Mutating a helical minibinder against a TusA-related sulfurtransferase

The surface we are looking at belongs to a bacterial TusA-related sulfurtransferase. The binder covers two of its helices and a loop leading into one of them, a patch that mixes hydrophobic, polar and charged side chains.

Here is the target: MAVKFEQTGDGAYSLDVRGYSCPHPQMYTKKALEKMAAGDVLTLQFDNPSSGESILAMCESSGNELIDRADGSDGSTWKIQKA

And here is our starting binder, 78 residues long: SLREYRRVSALFLIFARRFRRMRRQGDKVFEPLYDILMIILATLKRMLDKEPSEEIRDLYEFIQEEAEEVRKLIEAAN

Structure prediction before any mutation:
Amino acid sequence: MAVKFEQTGDGAYSLDVRGYSCPHPQMYTKKALEKMAAGDVLTLQFDNPSSGESILAMCESSGNELIDRADGSDGSTWKIQKA
Amino acid sequence: SLREYRRVSALFLIFARRFRRMRRQGDKVFEPLYDILMIILATLKRMLDKEPSEEIRDLYEFIQEEAEEVRKLIEAAN
Repeated sequence: MAVKFEQTGDGAYSLDVRGYSCPHPQMYTKKALEKMAAGDVLTLQFDNPSSGESILAMCESSGNELIDRADGSDGSTWKIQKA
Repeated sequence: SLREYRRVSALFLIFARRFRRMRRQGDKVFEPLYDILMIILATLKRMLDKEPSEEIRDLYEFIQEEAEEVRKLIEAAN
């Protein structure tokens, strides 16, 4: 099943990786951010709690910033700003 | 196999948690991170040898990129 990466507005993108296990969400998130310009915001949806820790590690190493975090029982929606 | 994939997932999580902790603490002994990534690559290689898969090949290449970044950190610390 192909992962869905879409532009949702000017400087705004979405990526839905729900249903994928570590490390696929991290790989797809990195690829998405590489396609974005500095300052653009990615809204990321994932549902594996382990993916959150790995995505945080990626943000810390790459300089991309987690600017919003919503965690629920059915999964997480995070916003990451491209550095 | 599913068991091998689960092992890859577990090892990558260990790598990510350890790397994050090291960055926070200023720890520069990066060799254990590289060792973890090498184990992941070996596991993915065995999976590819058993059955070709574009998804697993993409993951292998992704882990190779991560390993090269850690190698650079090791060289910079020495």

On one side of the patch, the target's loop residues Cys22 and Pro23 lead into a helix carrying His24, Gln26, Met27 and Lys30. On the other side runs a helix from Ser50 to Ser61, including the acidic Glu53 and Glu60. The binder lays its helix 1 across both sides and sets its helix 3 against the first.

Every structure and every change in binding you will hear about is the prediction of a computational model, not an experimental observation. We compare each mutant with the best design so far, which I call the reference, and mutations always refer to the binder.

Mutant 1. We begin with F19R, in helix 1, after which the modelled interface is plausibly as stable as before. The binder's Phe19 only grazes the target's Ser61, and arginine finds no lasting partner there, while the binder's Arg23 comes to rest against the target's Glu60. Little is given up, it seems, and little gained. The starting design remains the reference.

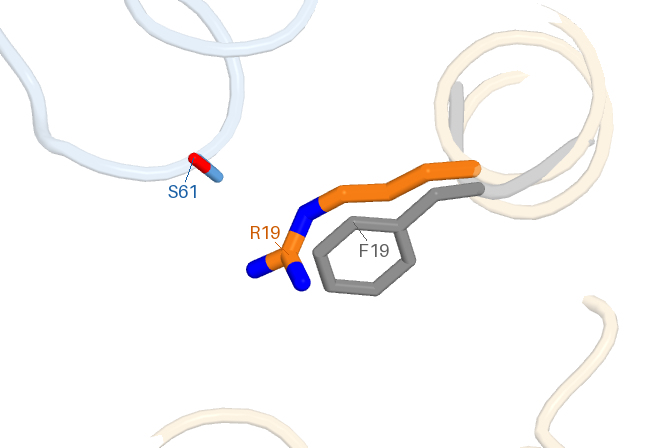
F19R near the target's Ser61, with the old side chain in gray, the new one in orange and the target's residues in blue. Throughout, dashed lines are the polar contacts of just the one model drawn; the discussion ignores those that don't recur across predictions.

Mutant 2. The binder bearing Y5M in helix 1 and I39E in helix 2 is predicted to stick to the target better than the reference. Tyr5 lies against the target's His24 and hydrogen-bonds to it and to Ser21, whereas methionine only brushes Cys22, Pro23 and His24. But the binder's Glu55 now hydrogen-bonds to His24, and its Leu59 shifts from the target's Pro23 to Met27. Perhaps removing the tyrosine lets helix 3 engage the histidine. Position 39 stays off the target with either side chain, but we cannot divide the credit between the mutations. Both go into the new reference.

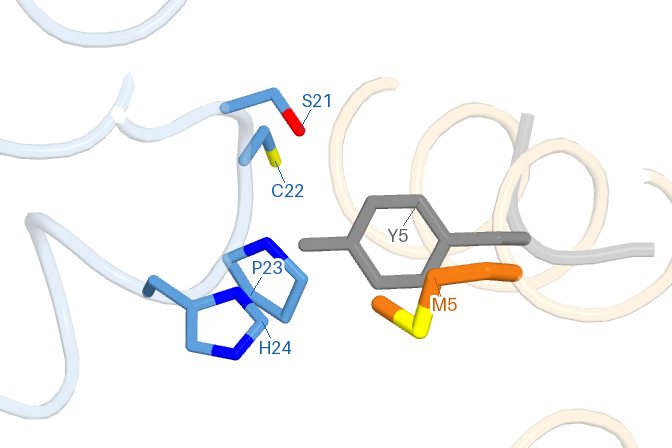
Y5M with the target's Ser21, Cys22, Pro23 and His24.

Mutant 3. For M5W with R20Q, both in helix 1, the prediction amounts to a setback. Tryptophan makes fuller contact with the target's His24 than methionine does. Arg20, however, stretches along the target's Leu56, Ala57 and Glu60 and forms a salt bridge with that glutamate, and the shorter, neutral glutamine hardly reaches Leu56 and Glu60. Losing both reach and charge is a likely explanation, although the tryptophan may contribute. We keep neither.

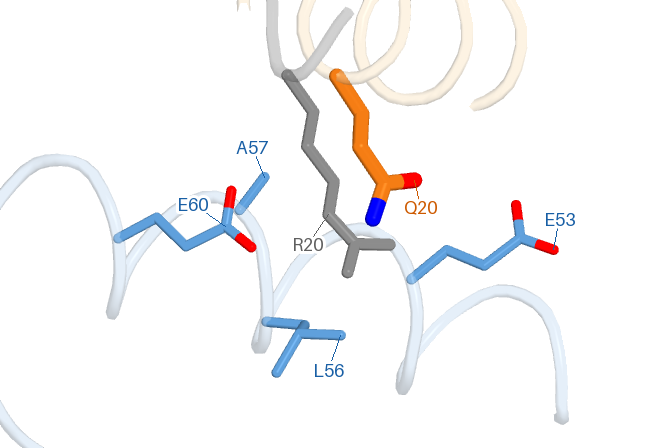
R20Q with the target's Glu53, Leu56, Ala57 and Glu60.

Mutant 4. The binder with V8A, in helix 1, is expected to underperform the reference. Val8 sits against the ring of the target's Pro23, and alanine's lone methyl group falls short of it. Farther away, the binder's Glu65 loses its salt bridge to the target's Lys30, though it also leaves the like-charged Glu34. The small hydrophobic contact with the proline appears worth having, and valine stays.

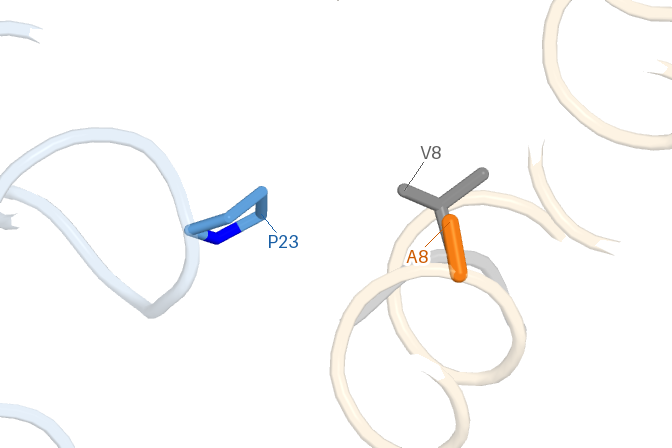
V8A beside the target's Pro23.

Mutant 5. Once V8L in helix 1 and E55H in helix 3 are introduced, the predicted interaction weakens sharply. The model can no longer place the binder with confidence, so we have no new contacts to read. In the reference, Val8 meets the target's Pro23 and Glu55 hydrogen-bonds to its His24. A longer leucine might crowd the proline, and histidine lacks the glutamate's negative charge, but either mutation could be responsible. Both are dropped.

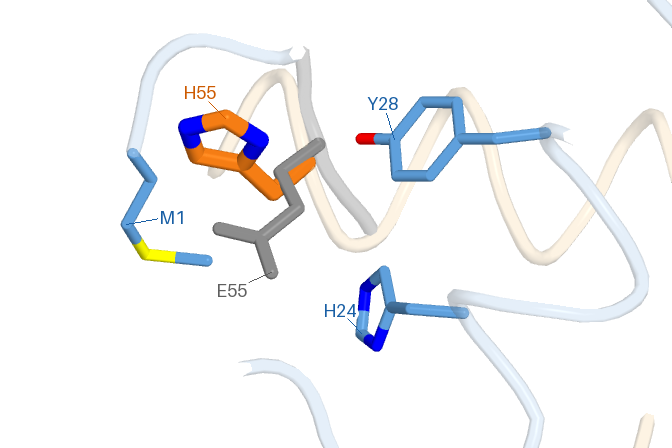
E55H with the target's Met1, His24 and Tyr28.

Mutant 6. After E55R, in helix 3, the modelled interface is plausibly less stable. Glu55 both touches the target's His24 and hydrogen-bonds to it. Arginine gives that up for glancing contacts with the target's Met1 and Tyr20, and the binder's Leu59 picks up Pro23. A carboxylate can accept a hydrogen bond from histidine and arginine's side chain cannot, so charge reversal probably removes a good partner. The reference keeps its glutamate.

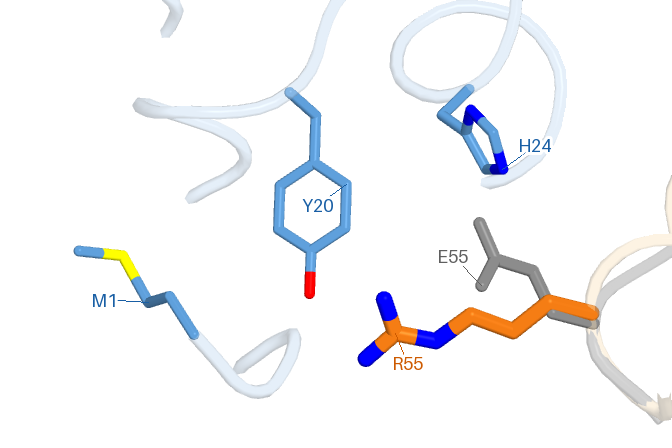
E55R with the target's Met1, Tyr20 and His24.

Mutant 7. The binder bearing V8A in helix 1 and D58R in helix 3 is predicted to hold the target less well than the reference. Alanine again misses the target's Pro23. Asp58 rests against the target's Met27, while arginine just skims Met27 and Tyr28, and the binder's Glu65 switches its salt bridge from Lys30 to Lys31. Since V8A is unfavorable alone, we can say only that D58R does not rescue it. Neither is carried forward.

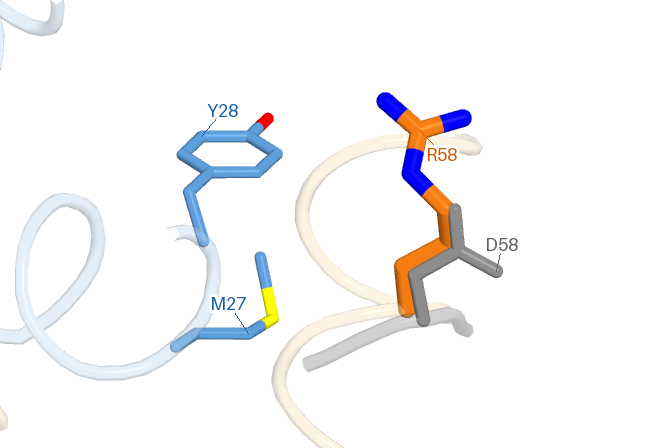
D58R with the target's Met27 and Tyr28.

Mutant 8. For I63A, in helix 3, the computed verdict is an improvement. Neither isoleucine nor alanine has a steady contact with the target, yet the interface shifts. The binder's Phe19 settles against the target's Ala57 and Glu60, and its Arg20 adds a salt bridge to Glu53. Meanwhile Val8 slips off the target's Pro23, and Ser9 and Phe12 lose their close fit against Cys22. My inference is that the smaller side chain lets the binder's helices resettle, favoring the acidic side of the patch. This becomes the reference.

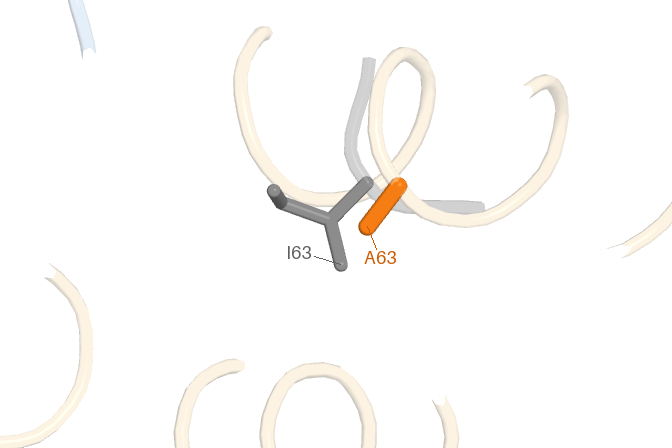
I63A, with no target residue close enough to be drawn.

Mutant 9. The binder with D58W and F62V, both in helix 3, is expected to fall far short of the reference. No reliable bound arrangement emerges. In the reference, Asp58 touches the target's Met27, and the ring of Phe62 spreads over Gln26, Met27 and Lys30. Valine would cover much less of that surface, and tryptophan adds considerable bulk one turn away. We cannot separate the two effects, and we discard both mutations.

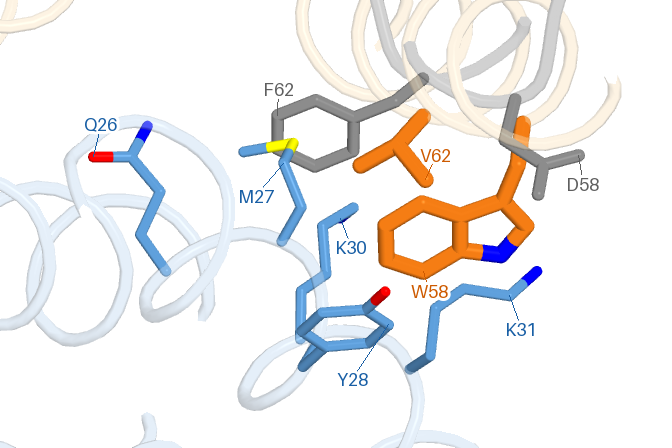
D58W and F62V with the target's Gln26, Met27, Tyr28, Lys30 and Lys31.

Mutant 10. Once R17N is introduced in helix 1, the predicted interaction becomes much weaker. Arg17 lies along the target's Glu53 and forms a salt bridge with it; asparagine, short and uncharged, scarcely makes contact. The binder's Arg20 moves toward Glu53 and fits less closely against Glu60. Gains elsewhere, Leu13 against the target's Cys22 and Glu65 pairing with its Lys30, do not compensate. This single mutation argues strongly for a long, positive side chain here, and Arg17 stays.

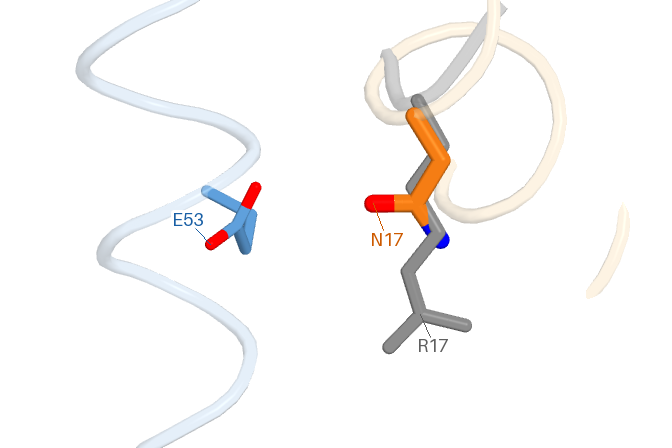
R17N facing the target's Glu53.

Mutant 11. With S9H in helix 1 and E55Q in helix 3, the modelled interface is plausibly far less stable. Histidine preserves the hydrogen bond that Ser9 makes to the backbone of the target's Cys22, and even adds contact with that residue. Glutamine, though nearly the shape of glutamate, loses the hold on the target's His24, and the binder's Leu59 comes away from Met27. That points toward the charge at position 55, although histidine's bulk beside the loop could also hurt. The reference is unchanged.

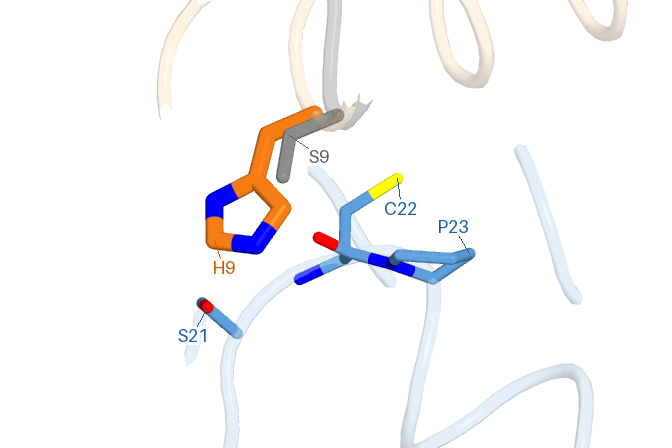
S9H with the target's Ser21, Cys22 and Pro23.

Mutant 12. The binder bearing T43I and L44F, both in helix 2, is predicted to grip the target better than the reference. Neither position engages the target, before or after. Elsewhere, the binder's Ser9 nestles against the target's Cys22 again, Ala16 meets Glu53, and Glu65 forms a salt bridge with Lys30. Larger hydrophobic side chains may adjust how the helices support one another, but the contacts do not show how, or which mutation matters. Both enter the new reference.

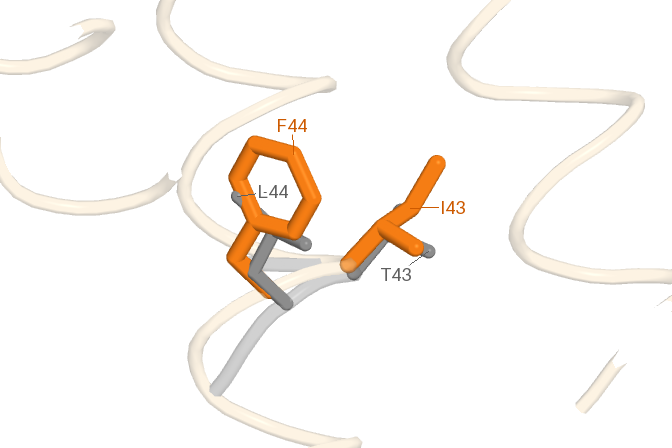
T43I and L44F, with no target residue near enough to be shown.

Mutant 13. For R23G in helix 1 with A42G in helix 2, the prediction is a large setback. Arg23 leans on the target's Glu60, and glycine has no side chain to offer. The binder's Ala16 also loses touch with Glu53, and Arg20 loses its salt bridge to that residue. Position 42 is away from the target in both designs, but glycine tends to destabilize helices, so a looser scaffold may compound the lost contact. We keep neither mutation.

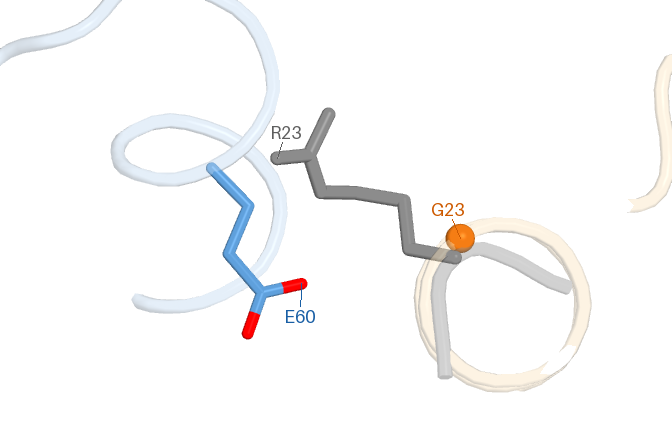
R23G near the target's Glu60.

Mutant 14. The binder with F19P, in helix 1, is expected to underperform the reference badly. Phe19 by now covers the target's Ala57, Glu60 and Ser61, and with proline the model finds no convincing placement. Arginine was tolerated here in an earlier background, so the missing ring may not be the whole story. Proline lacks the backbone NH that a helix needs, and probably distorts the stretch carrying Arg17 and Arg20. Phenylalanine stays.

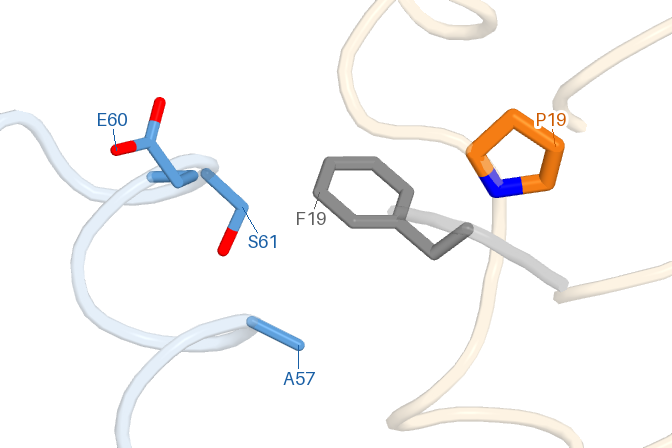
F19P with the target's Ala57, Glu60 and Ser61.

Mutant 15. Once L59V and E65F are introduced in helix 3, the computed interaction weakens. Valine keeps leucine's contacts with the target's His24 and Met27, and adds Pro23. Phenylalanine leaves the target altogether, ending both Glu65's salt bridge to Lys30 and its unfavorable closeness to Glu34. In helix 1, Phe12 gains the target's Cys22, but Ser9 loosens from it and Phe19 from Glu60. The lost salt bridge may matter, as may valine's poorer fit in a helix. Neither mutation is retained.

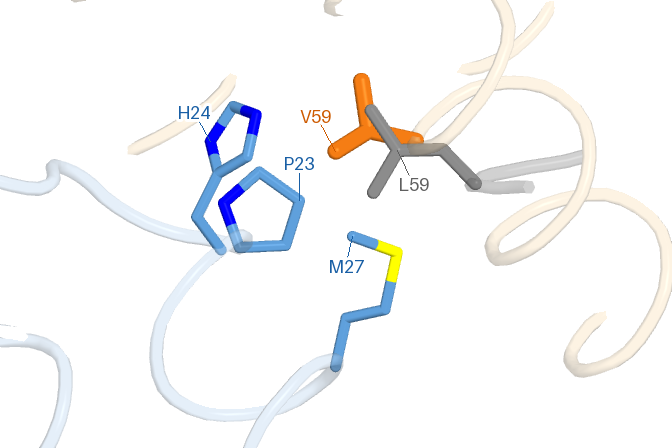
L59V with the target's Pro23, His24 and Met27.

Mutant 16. After E55W, in helix 3, the modelled interface is plausibly much less stable. Yet tryptophan, like glutamate, touches the target's His24 and hydrogen-bonds to it. The binder's Phe12 gains Cys22, Leu59 gains Pro23, and Glu65 moves clear of Glu34, so the contacts do not explain the result. What every replacement at position 55 shares is the loss of negative charge, which suggests that a hydrogen bond alone is not enough. Glu55 stays.

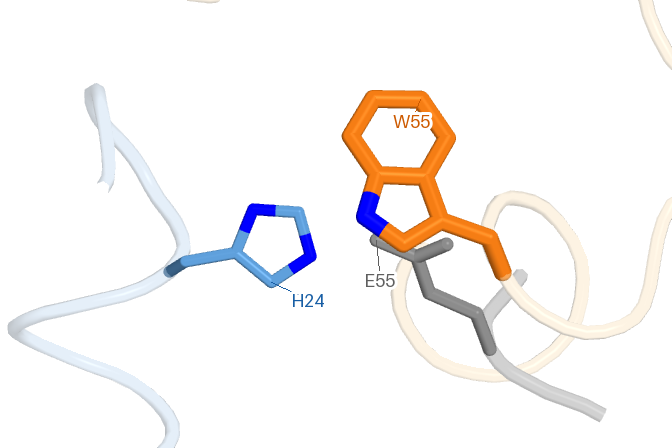
E55W beside the target's His24.

The best design overall is therefore mutant 12, carrying Y5M, I39E, T43I, L44F and I63A. It is predicted to bind far better than the starting design, and its interface is modelled with confidence.

Here is its sequence: SLREMRRVSALFLIFARRFRRMRRQGDKVFEPLYDILMEILAIFKRMLDKEPSEEIRDLYEFAQEEAEEVRKLIEAAN

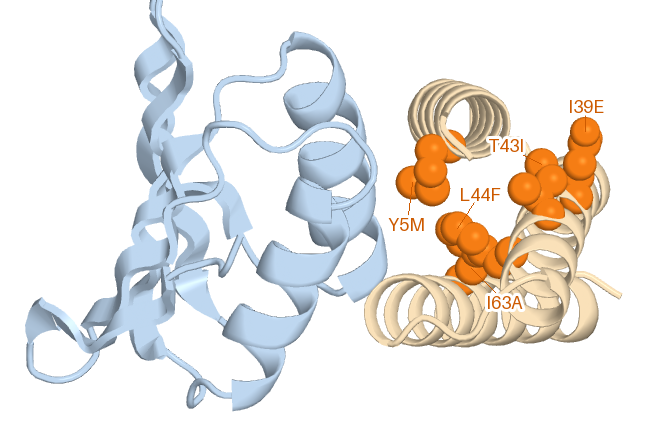
The final complex, with the target in pale blue, the binder in pale orange and the side chains that differ from the start as orange spheres.

So what does this target want? Along its acidic helix, the predictions favor long, positive binder side chains: Arg17 pairing with Glu53, Arg20 with both Glu53 and Glu60, and Arg23 resting against Glu60. The evidence is cleanest for Arg17. Around them, the binder's Leu13, Ala16 and Phe19 provide nonpolar cover from the target's Ser50 to Ser61.

At the target's loop, the favored design offers Val8 and Phe12 to Pro23, and a small hydrogen-bonding Ser9 to the backbone of Cys22. On the adjoining helix, the predictions favor a carboxylate at binder position 55 for the target's His24. The binder's Asp58, Leu59 and aromatic Phe62 surround Met27, and its Glu65 and Glu66 pair with Lys30, although those positions are either untested or changed only alongside others.

The predictions discourage shortening and neutralizing the arginines, removing the charge at position 55, trimming Val8 to alanine, and putting proline or glycine into the helices. They also favor looking behind the interface, since every improved mutant includes a change at a position with no steady hold on the target.